The target was a bacterial SRPBCC family protein.

Target sequence: MATIRSHARVHRNADDVWKVIGDPTRIVQWFPGVTAVTVEDNIRTLTLAAGLPVFEEIVTLDNRMRRFQYRITGPLPVKYHLGTMDVIEDGEPGCLLMYSTEISPDPMAFVLDGVISEGIENLARMLNDHTEDER

Starting nanobody, numbered sequentially along the chain: QVQLQESGGGLVQAGGSLRLSCAASGRTLSTYKFGWFRQAPGTEREFVAAIRWSSGSTYYADSVKGRFTISIDKAKNTVYLQMNSLKPEDTAVYYCAAPRESFLFDLDIYWGQGTQVTVSS

Structure prediction before any mutation:
Amino acid sequence: MATIRSHARVHRNADDVWKVIGDPTRIVQWFPGVTAVTVEDNIRTLTLAAGLPVFEEIVTLDNRMRRFQYRITGPLPVKYHLGTMDVIEDGEPGCLLMYSTEISPDPMAFVLDGVISEGIENLARMLNDHTEDER
Amino acid sequence: QVQLQESGGGLVQAGGSLRLSCAASGRTLSTYKFGWFRQAPGTEREFVAAIRWSSGSTYYADSVKGRFTISIDKAKNTVYLQMNSLKPEDTAVYYCAAPRESFLFDLDIYWGQGTQVTVSS
Repeated sequence: MATIRSHARVHRNADDVWKVIGDPTRIVQWFPGVTAVTVEDNIRTLTLAAGLPVFEEIVTLDNRMRRFQYRITGPLPVKYHLGTMDVIEDGEPGCLLMYSTEISPDPMAFVLDGVISEGIENLARMLNDHTEDER
Repeated sequence: QVQLQESGGGLVQAGGSLRLSCAASGRTLSTYKFGWFRQAPGTEREFVAAIRWSSGSTYYADSVKGRFTISIDKAKNTVYLQMNSLKPEDTAVYYCAAPRESFLFDLDIYWGQGTQVTVSS
């Protein structure tokens, strides 16, 4: 069991940031390699480049705490996975994004650490530099 | 593609030292980190150490902290694992690893073929 954690500061109001993170369908806009997403009830299905699927269960979507948790259910070879994203108010205007993952086995943690780090970097860049309306 | 070739394994007495090498070839400039894993018979492959290519930042499993050191020679595209104060429980096949680089997100790992390390008591 390994714990991976990344963070980034965003110079935007936490509620505006949460409109992106708290919408499970918006992952396609910021997570590298995701080309399509569908959400049906509590199941999120990602399509990766080359058409590879990833199935996920939404575990927590709490608008008051601004916490989103999900687990990969397959077909990736994880024994355990819990991803957590938090948006925490941190001054005006500002918030801290926390992206943590509990994962096994060790090779999957090795791979996903890089993917998670790239994902949060892209998300923070998008949110800090974006000039369009948030959708 | 990245190809990884380990060397430096062997038989050593407890308390001794070995240095493993991993020569990387192919598109190695695109790989952002390298790692060492090990596997003893009847166990799952376990993480030992990792190093980020650009920053040189290192990470270690608790069982090897203070005894093992991972390093990189960028000019030779080679990753090293210096193993000191070896114990019988360090006996395993050691694998060099790199995540597959892609703009098209991929969860595969490039593995070397492994090198046997045997620590006798």

All structures and outcomes described here were computed, not measured.

The T31N+F103W+L107F variant of the binder was predicted to gain affinity. In CDR3, F103 had only grazed target G33, whereas W103 lay against target F31, L48, V54, L112 and V115. Binder residue 107 kept target L76 and exchanged V111 for L52 and P75, while residue 31 in CDR1 had no stable contact in either form. The binder shifted as well: its K33 gained a hydrogen bond to the backbone of target V111 and lost a salt bridge to D113. Burying a large indole among hydrophobic side chains was a plausible source of the gain, but the substitutions were not separated. This candidate became the parent sequence.

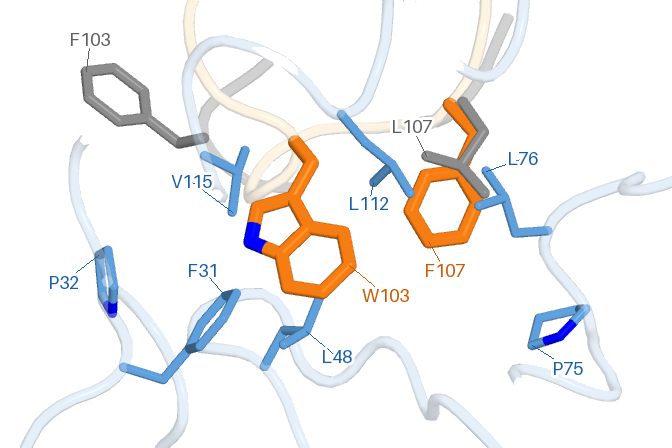
F103W and L107F near target F31, L48, P75, L76, L112 and V115, with old side chains in gray, new ones in orange and target residues in blue. These views use one predicted model apiece and draw its polar contacts as dashes; the text counts only contacts that most of the models share.

Modeling suggested that, upon A50K, the binder gained affinity for the target. The CDR2 alanine had touched only target F110. Lysine kept that contact and also reached target D113, forming a salt bridge. It probably suited the site because its long hydrocarbon stem could lie along the aromatic ring while its charged tip met the carboxylate. A50K was carried forward.

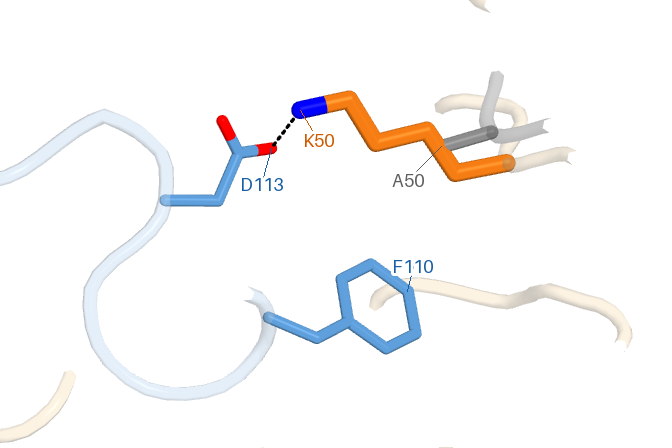
A50K beside target F110 and D113.

The binder was next altered by P99A, which left its predicted grip on the target about as it was. The CDR3 proline had rested on target F110 and V111, and alanine retained only F110. A few contacts elsewhere also lapsed, including the hydrogen bond from binder K33 to the backbone of target D113. The proline ring appeared dispensable, but removing it offered no advantage, so the parent sequence stood.

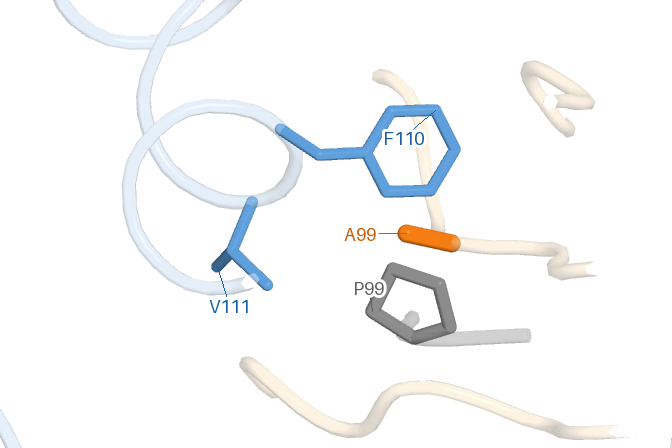
P99A beside target F110 and V111.

The K50V variant lost much of its predicted affinity. Lysine had contacted target F110 and paired with D113, but with valine the binder could not be placed reliably on the target. The missing charge was unlikely to be the whole reason, since alanine had been accommodated here earlier. The branched shape of valine may also have fitted poorly next to F110. K50 was kept.

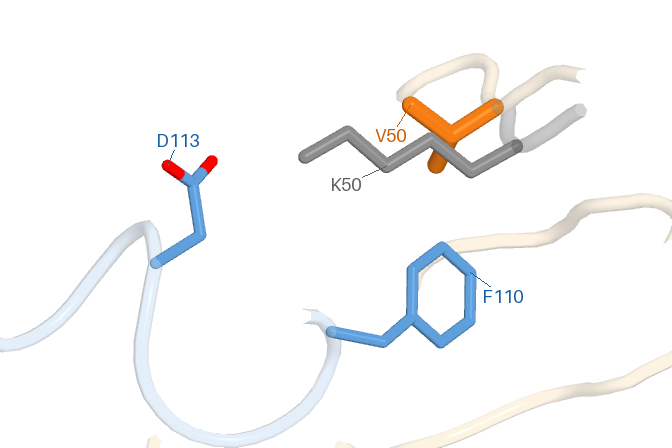
K50V with target F110 and D113.

Upon W103F+L104D+F107I, the modeled binder lost a great deal of affinity. In the parent sequence, these CDR3 residues covered a hydrophobic stretch of the target that included F31, L48, L52 and L76. The candidate had no dependable binding arrangement. Shrinking both aromatics and putting a carboxylate near target L48 could each have hurt, and none of the substitutions was adopted.

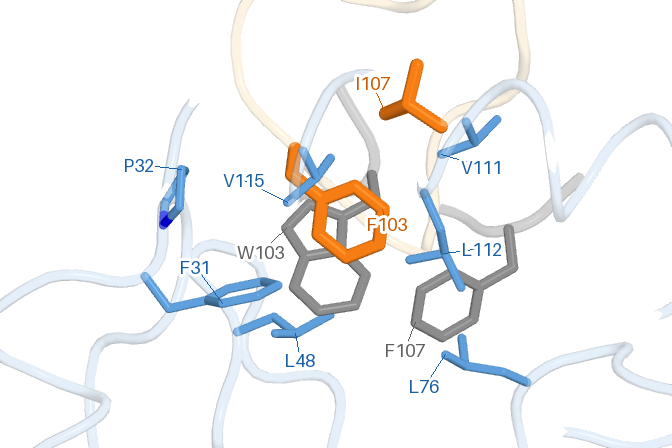
W103F and F107I among target F31, L48, L76, V111, L112 and V115.

The binder was altered by G35Y+P99L+W103Y, and its computed grip was greatly loosened. Binder G35 and P99 had both sat near target F110, with W103 on the hydrophobic patch around target L48. No trustworthy complex emerged to show new contacts. Crowding around F110 and a smaller, more polar ring at 103 were both possible causes, and the candidate was dropped.

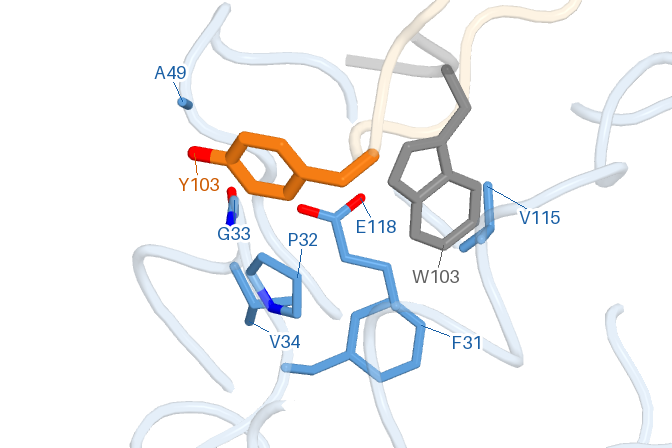
W103Y near target F31, P32, G33, A49 and V115.

The G35T variant was predicted to lose affinity sharply. The CDR1 glycine had only brushed target F110, yet with threonine the binder found no well-defined position. A faint contact need not mean spare room: the absence of a side chain may have been what let the target's ring settle there. Glycine stayed.

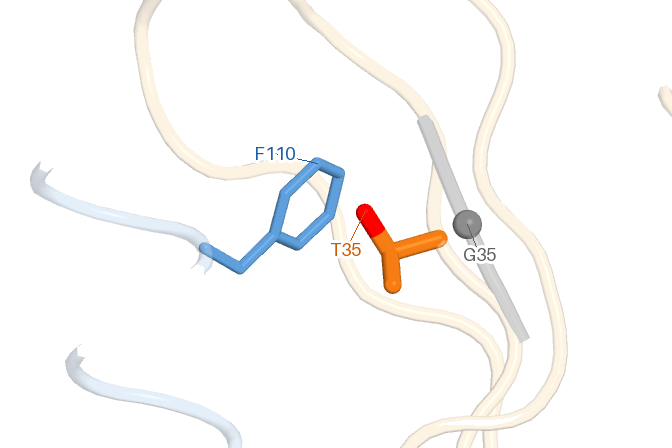
G35T next to target F110.

Modeling suggested that G35R also cost the binder much of its affinity. Where glycine had lain lightly against target F110, arginine yielded no credible complex, even with the acidic target D113 in the vicinity. That residues as different as threonine and arginine fared alike pointed to a shortage of space. The parent sequence was unchanged.

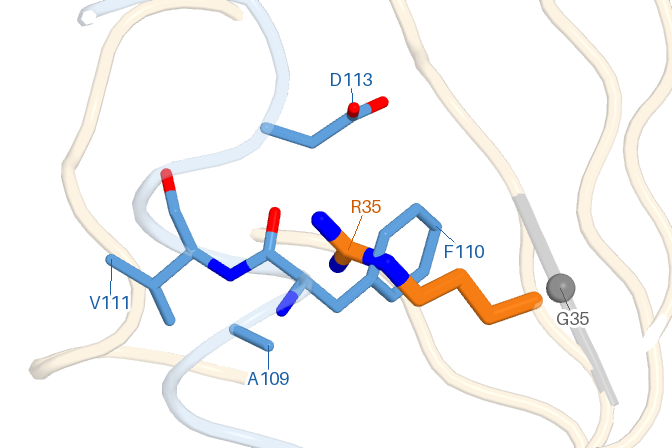
G35R with target A109, F110, V111 and D113.

Altering the binder by P99G+L104H+D106Y kept its expected grip roughly the same. Binder G99 retained only a glancing contact with target F110, and H104 gave up the leucine's contacts with target G33 and L48 for a faint one with A49. In return, binder Y106 lay against target L52 and P75, where aspartate had hardly reached L52, and W103 gained a hydrogen bond to the backbone of target P32. Gains and losses may have canceled, and the candidate was not carried forward.

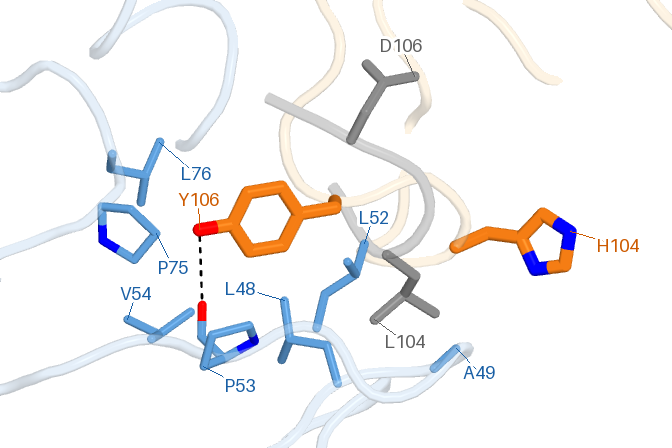
Binder L104H and D106Y near target L48, A49, L52 and P75.

The A97L variant suffered a large loss of predicted affinity. Alanine, at the base of CDR3, had been just within reach of target F110, and leucine left the binder's placement uncertain. As at binder position 35, a larger side chain probably intruded on the space that the ring needed. A97 was retained.

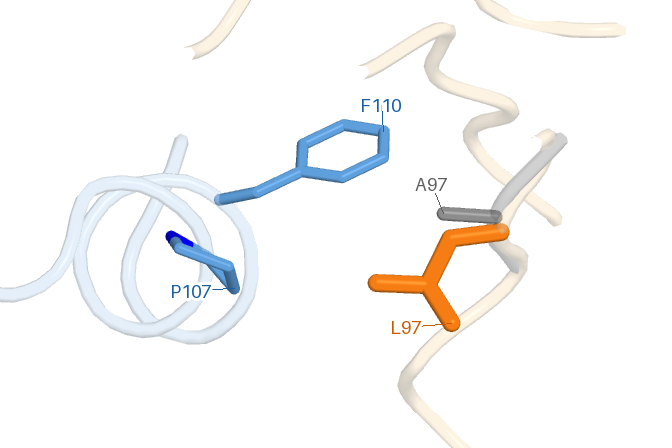
A97L beside target P107 and F110.

Modeling indicated that, upon K33Y+A97K+F107L, the binder lost affinity heavily. Its K33 had hydrogen-bonded to the backbone of target F110, V111 and D113, its A97 had bordered F110, and its F107 had covered L52, P75 and L76. The new contacts could not be established. Leucine at 107 had been compatible with the starting complex, which made the other substitutions likelier culprits, though this candidate could not distinguish them. It was set aside.

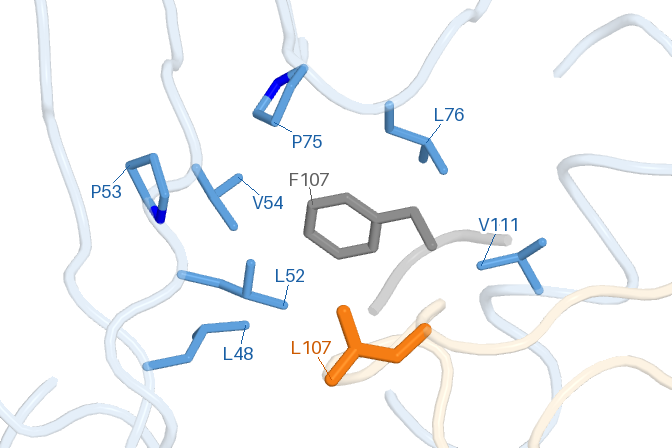
F107L among target L48, L52, V54, P75 and L76.

The binder was altered by K33H alone, and its predicted hold became far weaker. No reliable complex was obtained. The flexible CDR1 lysine had delivered an ammonium group to backbone carbonyls around target F110, V111 and D113. Histidine, shorter and mostly uncharged, presumably could not reproduce that arrangement. K33 remained.

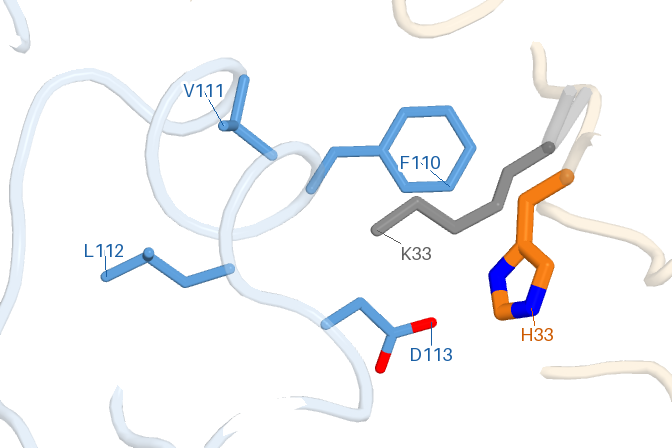
K33H near target F110, V111, L112 and D113.

The L104A variant was computed to gain affinity. Leucine had touched target G33 and L48. Alanine kept G33 and formed a main-chain hydrogen bond with the backbone of target A50, while the neighboring binder W103 gained a hydrogen bond to the backbone of target P32. The smaller side chain seemed to let CDR3 sit closer to these target loops, trading some hydrophobic contact for backbone pairing. L104A joined the parent sequence.

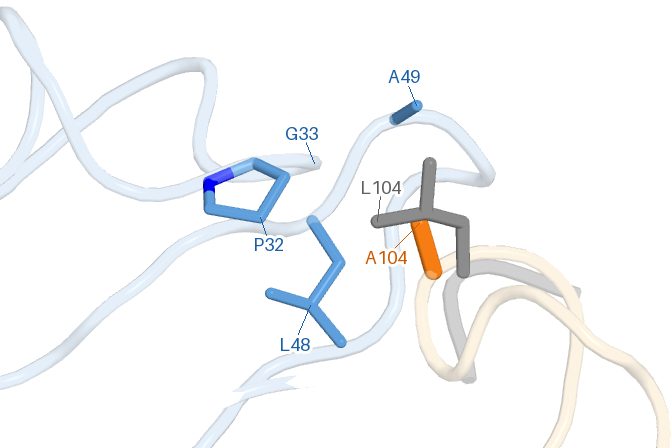
L104A beside target P32, G33, L48 and A49.

Modeling suggested that, upon K33Y, the binder lost much of its affinity for the target. Tyrosine lay against target F110, D113 and G114 but made none of the lysine's backbone hydrogen bonds. Binder P99 and W103 also lost touch with target V111 and V54, respectively. New contacts, including a salt bridge from binder R52 to target E121, did not compensate. Together with K33H, this implied that the lysine's hydrogen bonds mattered more than ring packing here. The substitution was discarded.

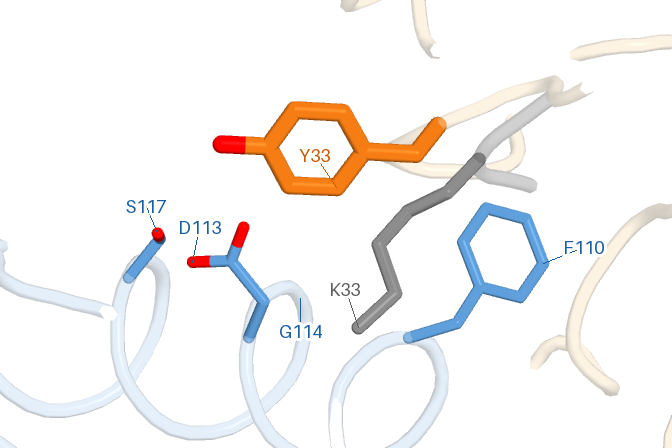
K33Y with target F110, D113, G114 and S117.

The binder was altered by D108G, and its modeled grip was loosened. Neither residue at this CDR3 position had a lasting contact with the target, so any effect was probably indirect. Binder A97 lost target F110 and P99 lost V111, although binder F105 picked up target A50. Glycine may have made the loop too flexible to hold its neighbors in place. D108 was kept.

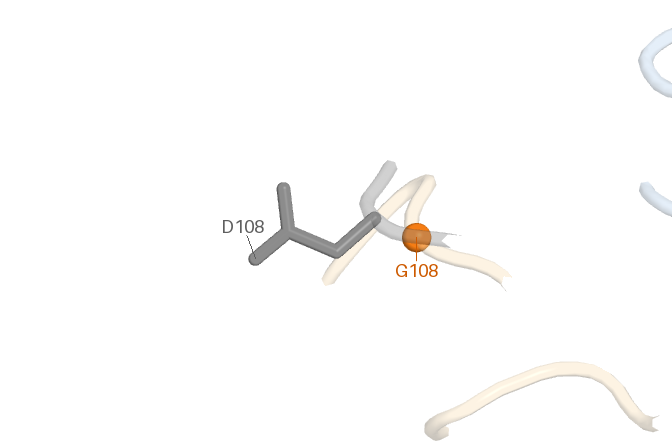
D108G in the binder, with no target residue close enough to be drawn.

The E101V variant showed a steep fall in predicted affinity. The CDR3 glutamate had made no persistent contact with the target, yet valine left the binder without a convincing placement. The contacts did not explain this result, and the parent sequence kept E101.

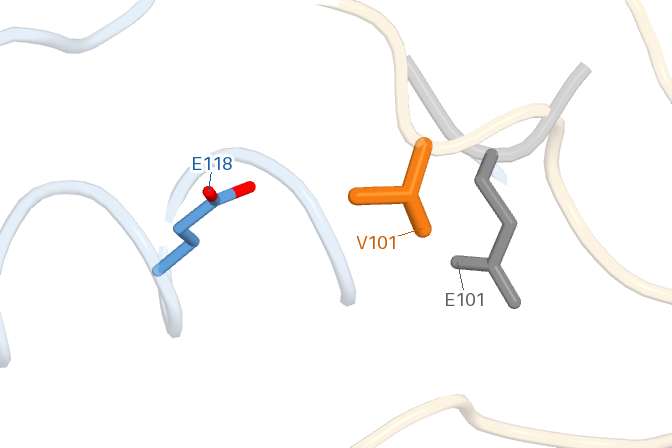
E101V with target E118.

Upon F107Y, the binder was predicted to retain about the same affinity. In the parent sequence of this stage, F107 rested on target L48, L52 and L76. Tyrosine kept these, added V54 and P75, and hydrogen-bonded to the backbone of target P53. The cost of stripping water from the hydroxyl may have offset the added contacts. Phenylalanine stayed.

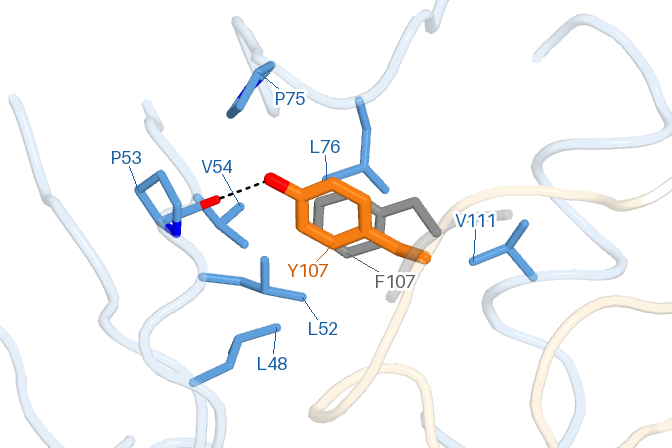
F107Y among target L48, L52, P53, V54, P75 and L76.

The binder was altered by W103M, which greatly weakened its predicted grip. Tryptophan had spanned target F31, L48, V54, L112 and V115 and hydrogen-bonded to the backbone of P32. Methionine reached only L48, and binder A104 lost target G33. Hydrophobicity alone was apparently not enough without the breadth of the indole and its hydrogen-bond donor. W103 was retained.

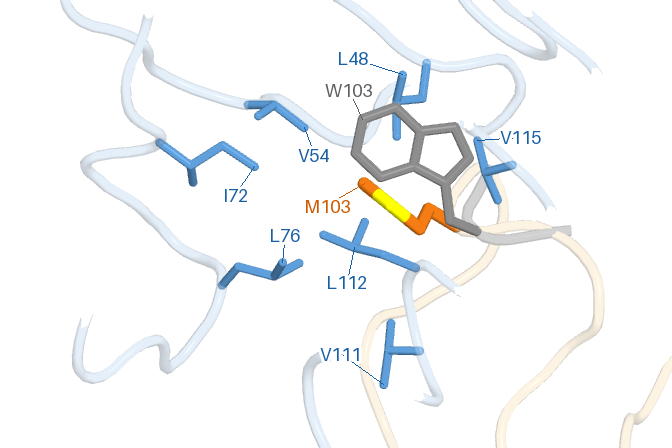
W103M among target L48, V54, I72, L76, L112 and V115.

The best design overall carried T31N+A50K+F103W+L104A+L107F. It was predicted to bind far better than the starting nanobody, with moderate confidence in the modeled interface.

Final sequence: QVQLQESGGGLVQAGGSLRLSCAASGRTLSNYKFGWFRQAPGTEREFVAKIRWSSGSTYYADSVKGRFTISIDKAKNTVYLQMNSLKPEDTAVYYCAAPRESWAFDFDIYWGQGTQVTVSS

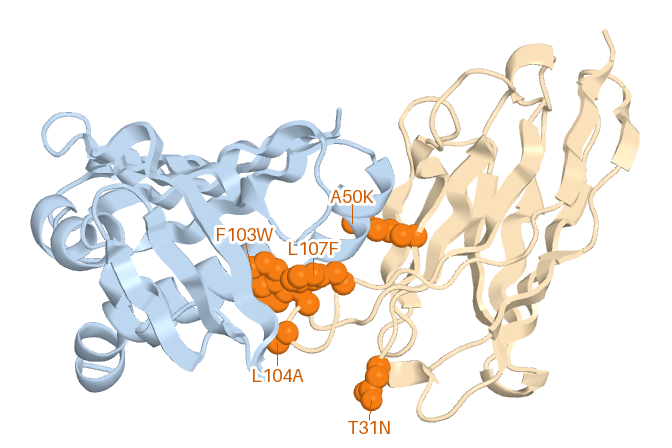
The whole final complex, with the target in pale blue, the binder in pale orange and side chains that differ from the start as orange spheres.

Taken together, the predictions favored a binder that covered the target's hydrophobic patch and surrounded its F110. On the patch, they favored tryptophan at binder position 103, a small alanine at 104 that allowed backbone pairing, and either phenylalanine or tyrosine at 107 against target L48, L52 and L76. Around F110, they favored lysines at binder positions 33 and 50, the former for backbone hydrogen bonds and the latter for a salt bridge to target D113, with small residues at 35 and 97 and proline or alanine at 99. Other binder contacts were never varied: F37, F47, I109 and W111 lay around target D106 and P107, and E44 paired with target K79.

The predictions disfavored added bulk at binder positions 35 and 97, rings in place of K33, valine at 50 and methionine at 103. They also favored leaving binder E101 and D108 in place, even though neither held a steady contact with the target.